# Shaping a nanobody against ribosomal protein uS5c

A methionine sits on a helix of small ribosomal subunit protein uS5c, offering a flexible, nonpolar side chain for a nanobody to close around. Every structure here is computed, and every binding outcome is inferred from those structures rather than measured.

Target sequence: MQNMNEQQEQWQERVIQIRRVAKVVKGGKKLSFRVLVVVGNLNGCVGVGMGKAADVMSAVTKAVVDAKKQLINITLTPTNSIVHASQGRFSAAVVFLKPAASGSGVIAGGAVRSVMELAGIQNVLSKQLGGSNPLNNAKAALLALKSSSANAR

Starting nanobody: QVQLQESGGGLEQAGDSLRLSCAASGLTSSRSPSGWFRQAPGKEREFVAYISWSGDITYYTNSVKGRFTISRDNAKNTVYLQMNSLKPEDTAVYYCARIDVIITNSKPETEEYWGQGTQVTVSS

Folding the sequences together gives this model.
């Protein structure tokens, strides 16, 4: 009971990519895994990270640590959507987000869907307007989310 | 504090099946992925299988793919490894592992938890 004074948030991760990577070293090939994860608290805080290690679990651990260094926070609307339509670009990836009414669901695919869901978004329309790279699309989605909470002008 | 307890190990003949369980107890603050590792005598511990919290994403090392299945029952805080078509090279101590993402007001960290291991022996 001595540690019950701290508030703890529920966090979840989702692996969105696992790739095997071979590196030629002295004595042969060294195999490793490169893992891309989305981490979020289902309440407006979300991040994307990457990790590399000799096994998948260790790579996930490194990717989660990486994601926590670059968390963003947004304020969800009462309908668990975003405030403003927005667009984010990272490299060739372009992600457009638009608020959606209660009951619409998360209209997104692949990495973008994972980012929306772990941010706690339940209603949003998205379109992927550029390249298909999962990491770049996840990062573009984060940038779009960040700008979706901009102040009114 | 999360504690992991493996069970279900034993002696089997080649071609037989065995199911390992990993029960978790204690308080958790995250929805965490789990995995299985194994260590044969004189060898390094090697990765076997991974499962996400939701159970919808799994990954297997090549030597067990198609023979082993990882699953979980979150209501029971238990992760399973169904091992079919066992081979003598599957002989090892099997460990379950869990990665918690713990963010508190004072220390944002990840915590790795490991069970004590359960022996699986497969004779020809």
């Amino acid at each position: 009971m001595q540690n019950m004074n701290e508030q703890q948030e529920q966090w979840q991760e989702r692996v969105i990519q696992i790739r095997r990577v071979a590196k030629v070293v002295k004595g042969g090939k060294k195999l490793s895994f490169r893992v891309l994860v989305v981490v979020g608290n289902l309440n407006g805080c979300v991040g994307v990270g990457m990790g590399k290690a000799a096994d998948v679990m260790s790579a996930v651990t490194k990717a989660v640590v990486d994601a926590k260094k670059q968390l963003i926070n947004i304020t969800l609307t009462p309908t668990n959507s975003i405030v403003h339509a927005s667009q984010g670009r990272f490299s060739a990836a372009v992600v457009f987000l638009k608020p959606a009414a209660s009951g619409s669901g998360v209209i997104a695919g692949g990495a973008v869907r994972s980012v929306m869901e772990l941010a706690g978004i339940q209603n949003v329309l998205s379109k992927q307007l550029g390249g298909s790279n999962p990491l770049n699309n996840a990062k573009a989605a984060l940038l779009a989310l960040k700008s979706s909470s901009a102040n009114a002008r | 504090q999360v504690q992991l307890q493996e069970s279900g190990g034993g002696l089997e003949q080649a071609g037989d099946s065995l199911r390992l369980s990993c029960a978790a107890s204690g308080l958790t603050s995250s929805r965490s992925p789990s995995g299985w590792f194994r260590q044969a005598p004189g060898k390094e511990r090697e990765f076997v299988a991974y499962i996400s919290w939701s159970g919808d994403i799994t990954y297997y090392t090549n030597s067990v793919k198609g023979r082993f299945t990882i699953s979980r029952d979150n209501a029971k805080n238990t992760v399973y490894l169904q091992m079919n078509s066992l081979k003598p090279e599957d002989t090892a101590v099997y460990y379950c592992a869990r990665i918690d993402v713990i963010i508190t007001n004072s220390k944002p960290e990840t915590e790795e938890y490991w069970g004590q291991g359960t022996q699986v022996t497969v004779s020809s």

Numbering is sequential along each chain and follows no antibody scheme. The methionine is target Met57, which shares its helix with Val56, Val60, Thr61, Val64, Val65 and Lys68. The site also includes a strand carrying Glu13, Arg14, Val15 and Ile18, and a loop carrying Trp11. At the start, the binder's third binding loop, CDR3, lies along the helix, joined by framework residues Phe37 and Phe47, while CDR1 and CDR2 mainly meet the strand. Each round is compared with the working design, the best one so far.

Round 1. Computationally, the binder carrying Ser54 to Asp in CDR2 and Arg98 to Pro in CDR3 binds less well than the working design. Binder Ser54 only grazes target Arg14, as binder Arg98 does target Met57, and the variant has no reliable predicted placement. Aspartate could complement arginine, while proline could distort the base of CDR3, but their effects cannot be separated. Neither is kept.

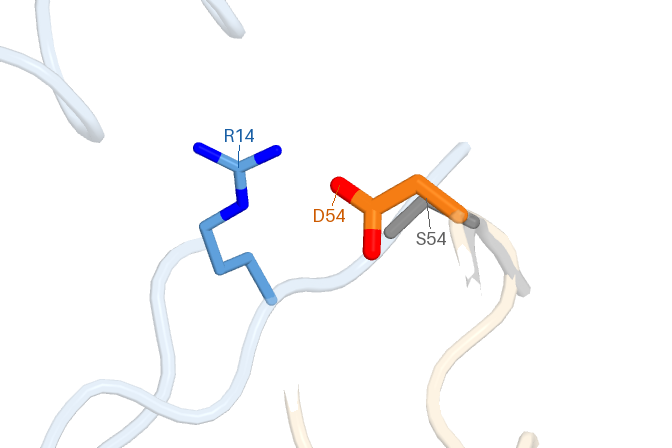
Ser54 to Asp near target Arg14, overlaid on the earlier pose, with the old side chain gray, the new one orange and target residues blue. The close-ups each come from a single predicted structure, whose polar contacts are dashed; a bond that most other predictions lack is treated as absent in the text.

Round 2. The predicted effect of Ser32 to Ile with Ser34 to Tyr, both in CDR1, is unfavorable for binding. The serines lightly touch target Glu13 and Met57, respectively. Larger side chains might crowd the loop, though the variant's position is too uncertain to show this. Both serines stay.

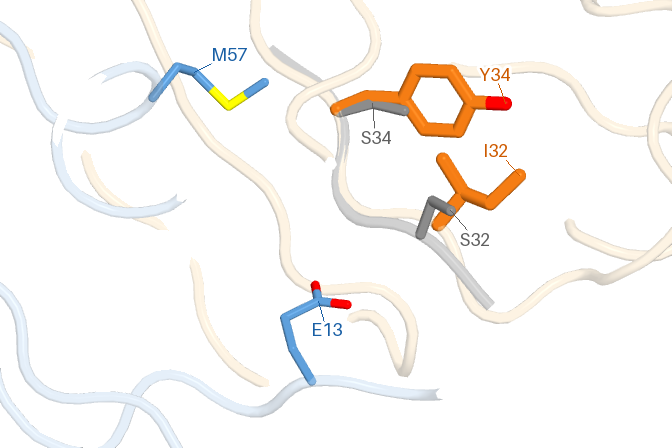
Ser32 to Ile and Ser34 to Tyr, overlaid on the earlier pose, with target Glu13 and Met57.

Round 3. Our model estimates that Ser34 to Asn with Gly35 to Asp, in CDR1, diminishes binding. Both original residues brush target Met57, and the variant finds no convincing pose. Burying a charge beside a nonpolar surface is usually costly, which may be part of the trouble. The pair is dropped.

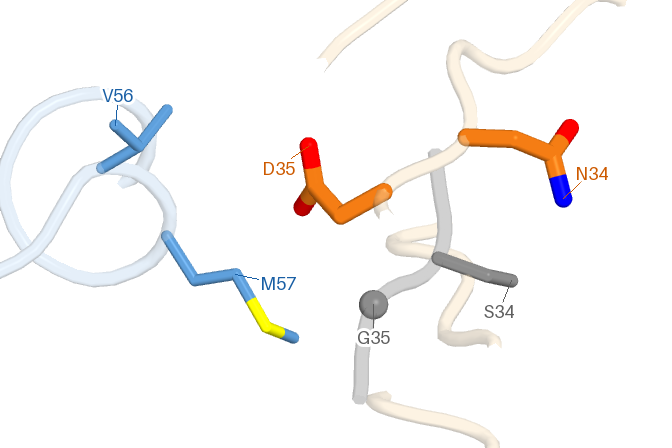
Ser34 to Asn and Gly35 to Asp beside target Val56 and Met57.

Round 4. Put simply, Pro33 to Gly in CDR1 is predicted to leave the binder sticking about as tightly as before. Proline rests against target Glu13, whereas glycine scarcely reaches it. Binder Ile57 meanwhile gains contact with target Val15, possibly offsetting the loss. The working design retains proline.

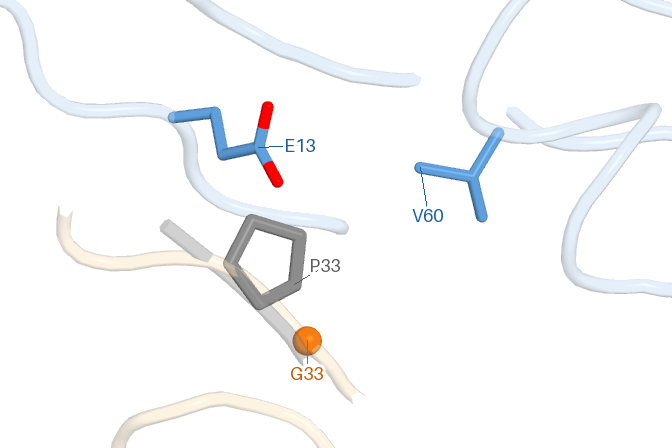
Pro33 to Gly with target Glu13 and Val60.

Round 5. It would seem that Ser29 to Asp in CDR1 with Asn105 to Leu in CDR3 leaves predicted affinity lower. Binder Ser29 skims target Gln8 and Gln10, and binder Asn105 has no consistent partner. The variant cannot be placed reliably, which these marginal contacts do not explain. Neither substitution carries forward.

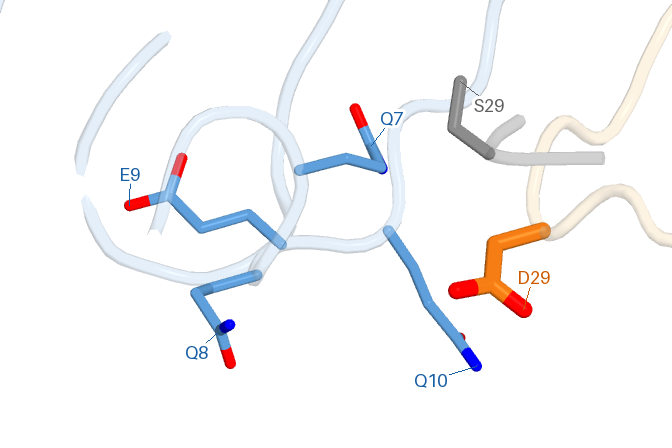
Ser29 to Asp near target Gln7, Gln8, Glu9 and Gln10.

Round 6. In the computation, the binder carrying Pro33 to Asp in CDR1 and Ile57 to Phe in CDR2 binds less favorably than the working design. The proline lies against target Glu13 and the isoleucine against target Arg14, but no dependable pose emerges once they are replaced. Repulsion between aspartate and glutamate is one possible cause, and the bulk of phenylalanine another. Both are set aside.

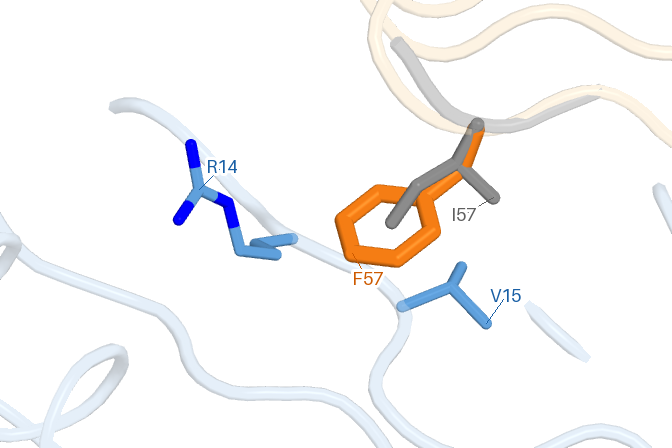
Ile57 to Phe, overlaid on the earlier pose, with target Arg14 and Val15.

Round 7. For Ser30 to Leu in CDR1 with Tyr59 to Asn in CDR2, the computed effect on binding is unfavorable. Binder Ser30 just reaches target Trp11, while binder Tyr59 leans on target Ile18. The variant's placement is uncertain, but a small polar amide would plausibly cover isoleucine less well than an aromatic ring. The working design stands.

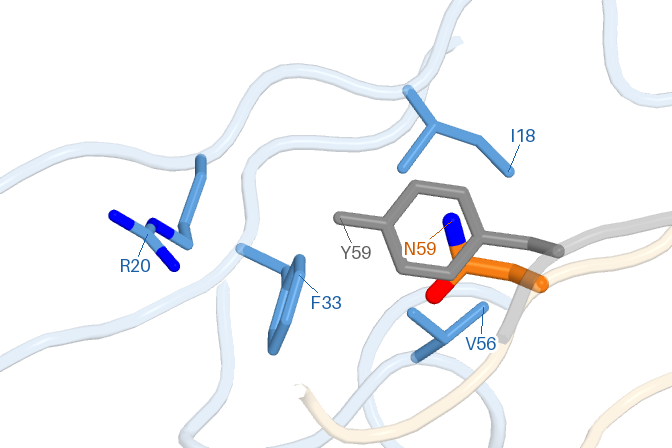
Tyr59 to Asn with target Ile18, Arg20, Phe33 and Val56.

Round 8. The model estimates that Ser29 to Asp in CDR1 with Thr110 to Pro in CDR3 weakens binding. Binder Ser29 hardly meets target Gln8 and Gln10, whereas binder Thr110 sits against target Val64. No trustworthy pose results, and the pair is discarded. Proline may bend CDR3 unhelpfully, though the aspartate shared with round 5 is also a suspect.

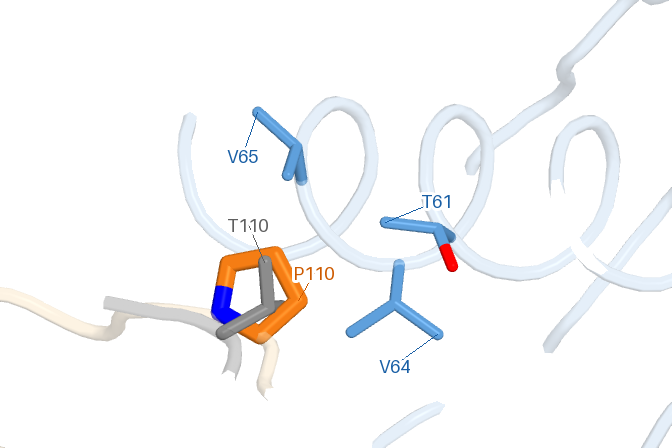
Thr110 to Pro beside target Thr61, Val64 and Val65.

Round 9. In plain terms, Arg98 to His in CDR3 is expected to make the binder stick less tightly. Arginine makes only glancing contact with target Met57, yet with histidine the complex is poorly defined. The contacts do not explain this; perhaps arginine supports the loop's own shape. It stays.

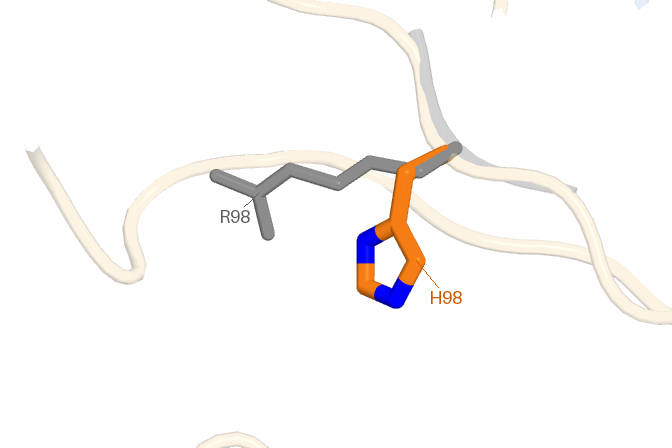
Arg98 to His, overlaid on the earlier pose, with no target residue near enough to draw.

Round 10. It appears that Ile99 to Leu with Pro108 to Val, both in CDR3, leaves predicted affinity far higher. Leucine keeps isoleucine's contacts with target Met57 and Val60 but gives up Thr61. Where proline meets only target Lys68, valine also reaches Val64 and Val65. The pose shifts: binder Phe47 gains target Phe33, and binder Ile103 gains target Val39 and Val64. In exchange, binder Asp56 loses its salt bridge to target Arg14, and binder Pro33 and Val101 ease away from target Glu13 and Trp11, respectively. Broader nonpolar coverage probably outweighs these losses, although neither substitution can be credited alone. Both enter the working design.

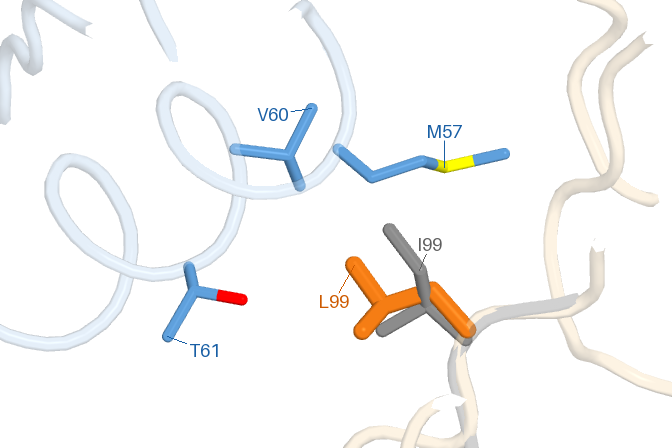
Ile99 to Leu with target Met57, Val60 and Thr61, the old binder overlaid on the new pose.

Round 11. Computationally, the binder carrying Gly35 to Tyr in CDR1 binds more favorably than the working design. Glycine, with no side chain, only brushes target Met57, while tyrosine presses against both Val56 and Met57. Binder framework residue Trp114 also comes to rest on that methionine, though binder Asn105 loses a hydrogen bond it had acquired with target Trp11. The ring likely fills unused space over the nonpolar helix. Tyrosine is kept.

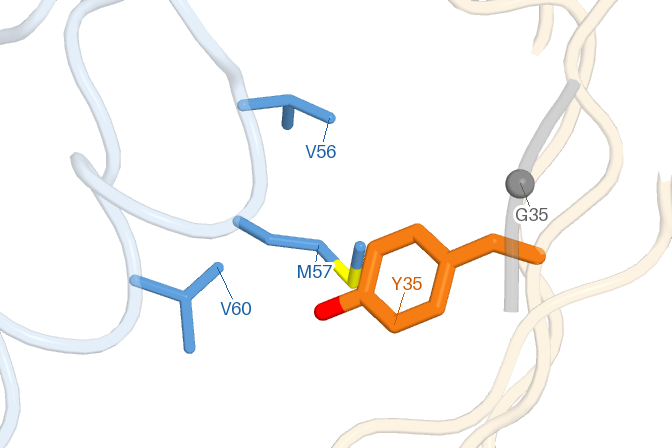
Gly35 to Tyr with target Val56, Met57 and Val60.

Round 12. The modelled effect of Ile57 to Trp, in CDR2, on binding is roughly nil. Tryptophan lies against target Arg14 just as isoleucine does, and binder Tyr59 gains a hydrogen bond to the backbone of target Val15. The extra bulk seems tolerated but unrewarded, so isoleucine remains.

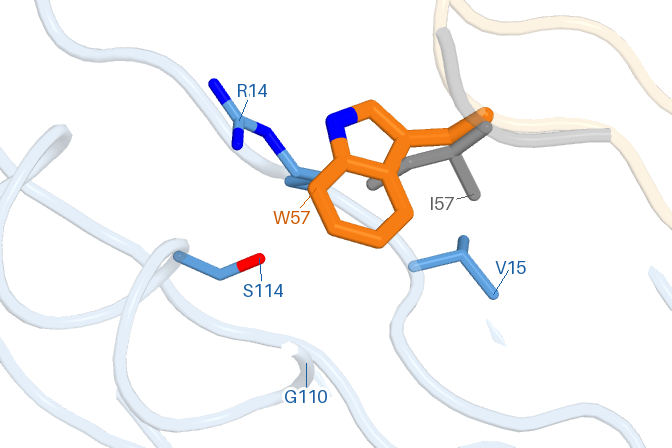
Ile57 to Trp with target Arg14, Val15, Gly110 and Ser114.

Round 13. Our model estimates that Pro33 to Arg in CDR1 greatly diminishes binding. Proline now only skims target Glu13, whereas arginine forms a salt bridge with it and lies against both Glu13 and Val60. These attractive contacts do not explain the result. Confining a long, charged side chain may cost more than the salt bridge returns. The substitution is rejected.

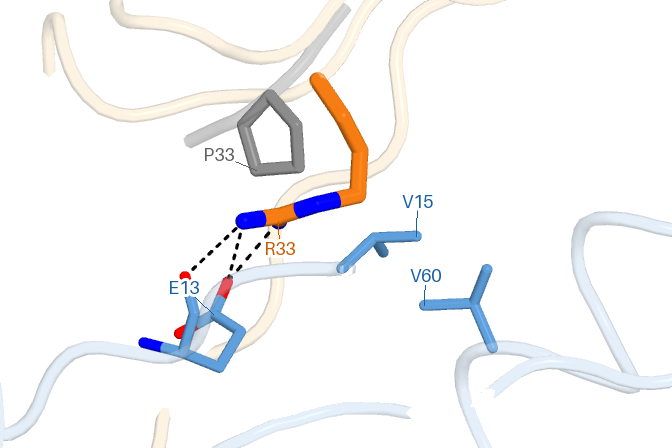
Pro33 to Arg with target Glu13, Val15 and Val60.

Round 14. Put simply, Tyr35 to Trp in CDR1 with Tyr59 to Glu in CDR2 loosens the binder's predicted grip. Tryptophan keeps target Val56 and Met57 and adds Ile18 and Val60, and binder Asp56 regains its salt bridge to target Arg14. However, binder Tyr59 spans target Val15 through Ile18 and hydrogen-bonds to the backbone of Ile16 and Gln17, while glutamate merely rests on Gln17 and Ile18. Losing that hold on the strand may be decisive, though tryptophan could also be too large. Both tyrosines stay.

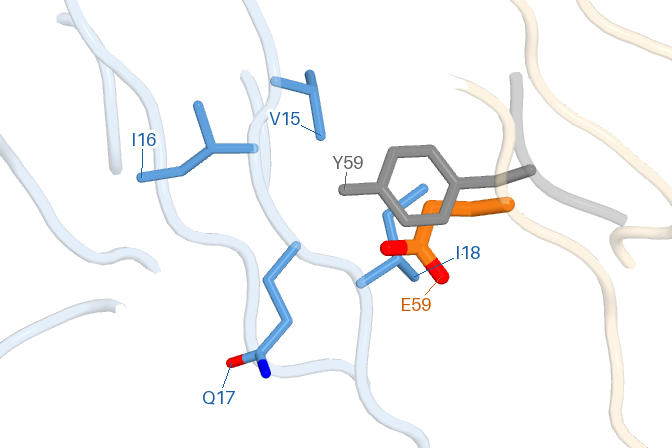
Tyr59 to Glu along target Val15, Ile16, Gln17 and Ile18.

Round 15. It would seem that Leu99 to Ile with Ile103 to Phe, both in CDR3, leaves computed affinity far lower. Binder Leu99 covers target Met57 and Val60, and binder Ile103 nestles among target Trp11, Val39, Val64 and Lys68. The variant has no credible placement. Phenylalanine may overfill that niche, and restoring isoleucine at binder position 99 may undo part of round 10. Neither is adopted.

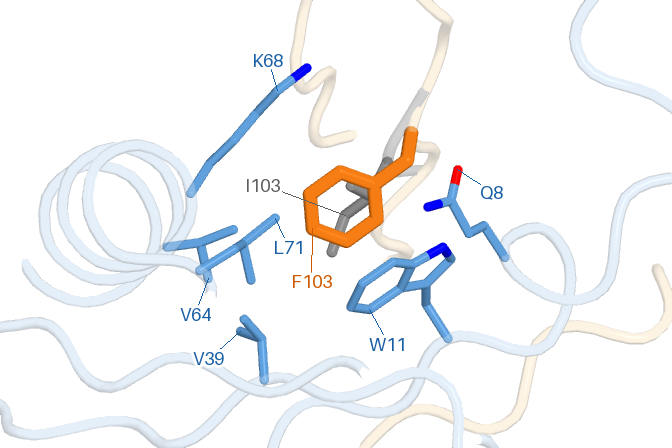
Ile103 to Phe among target Trp11, Val39, Val64 and Lys68.

Round 16. By computation, the binder carrying Pro33 to His in CDR1 and Ile57 to Val in CDR2 binds better than the working design. Histidine turns proline's faint touch on target Glu13 into a hydrogen bond and also meets Val60. Valine sits on target Val15, whereas isoleucine sits on Arg14. Binder Tyr59 gains contact with target Arg19 and a hydrogen bond to the backbone of Arg20, and binder Asn105 recovers its bond to target Trp11. Compact histidine may fit where arginine does not, but the valine could equally account for the gain. Both carry forward.

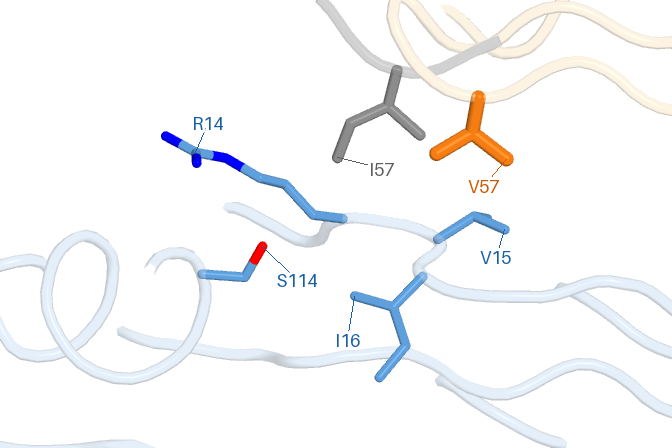
Ile57 to Val with target Arg14, Val15, Ile16 and Ser114.

Round 17. For Arg98 to Phe with Thr104 to Glu, both in CDR3, the predicted effect on binding is about neutral. Arginine grazes target Met57, and phenylalanine finds no regular partner. Binder position 104 hydrogen-bonds to target Lys68 through the backbone both before and after, which may explain why its side chain can change. The working design is retained.

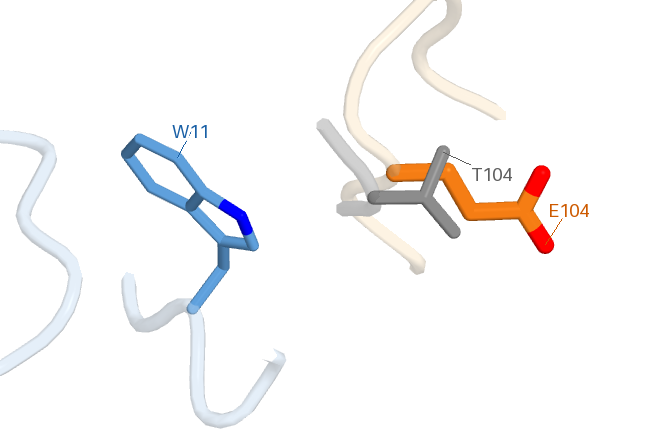
Thr104 to Glu near target Trp11.

The best design overall comes from round 16 and combines Pro33 to His, Gly35 to Tyr, Ile57 to Val, Ile99 to Leu and Pro108 to Val. It is predicted to bind far better than the start, with a confidently modelled interface.

Final nanobody: QVQLQESGGGLEQAGDSLRLSCAASGLTSSRSHSYWFRQAPGKEREFVAYISWSGDVTYYTNSVKGRFTISRDNAKNTVYLQMNSLKPEDTAVYYCARLDVIITNSKVETEEYWGQGTQVTVSS

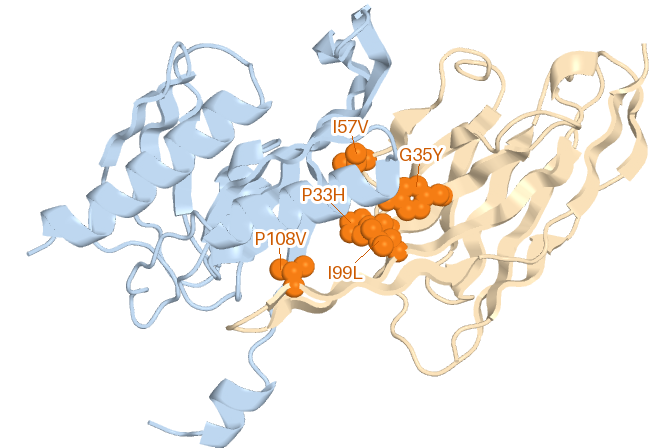
The final complex, with the target pale blue, the binder pale orange and side chains that differ from the start as orange spheres.

Against this target, the predictions favor close nonpolar coverage of the helix. Binder Tyr35, Phe37, Leu99 and Trp114 surround target Met57, with tyrosine at 35 the only gain traced to a single substitution. Farther along, the branched aliphatic side chains of binder Val101, Ile103 and Val108 gather around target Val64. Along the strand, the favored binder has an aromatic residue able to hydrogen-bond at 59, a small nonpolar one at 57, and a compact hydrogen-bond partner for target Glu13 at 33.

The predictions argue directly against arginine at binder position 33 and histidine at 98. More tentatively, since these come from paired substitutions, they disfavor aspartate at 35, shorter polar or acidic residues at 59, a bulky ring at 103, and proline at 98 or 110. They give no reason to chase salt bridges, and favor well-fitted nonpolar side chains on the helix, supported by hydrogen bonds along the strand.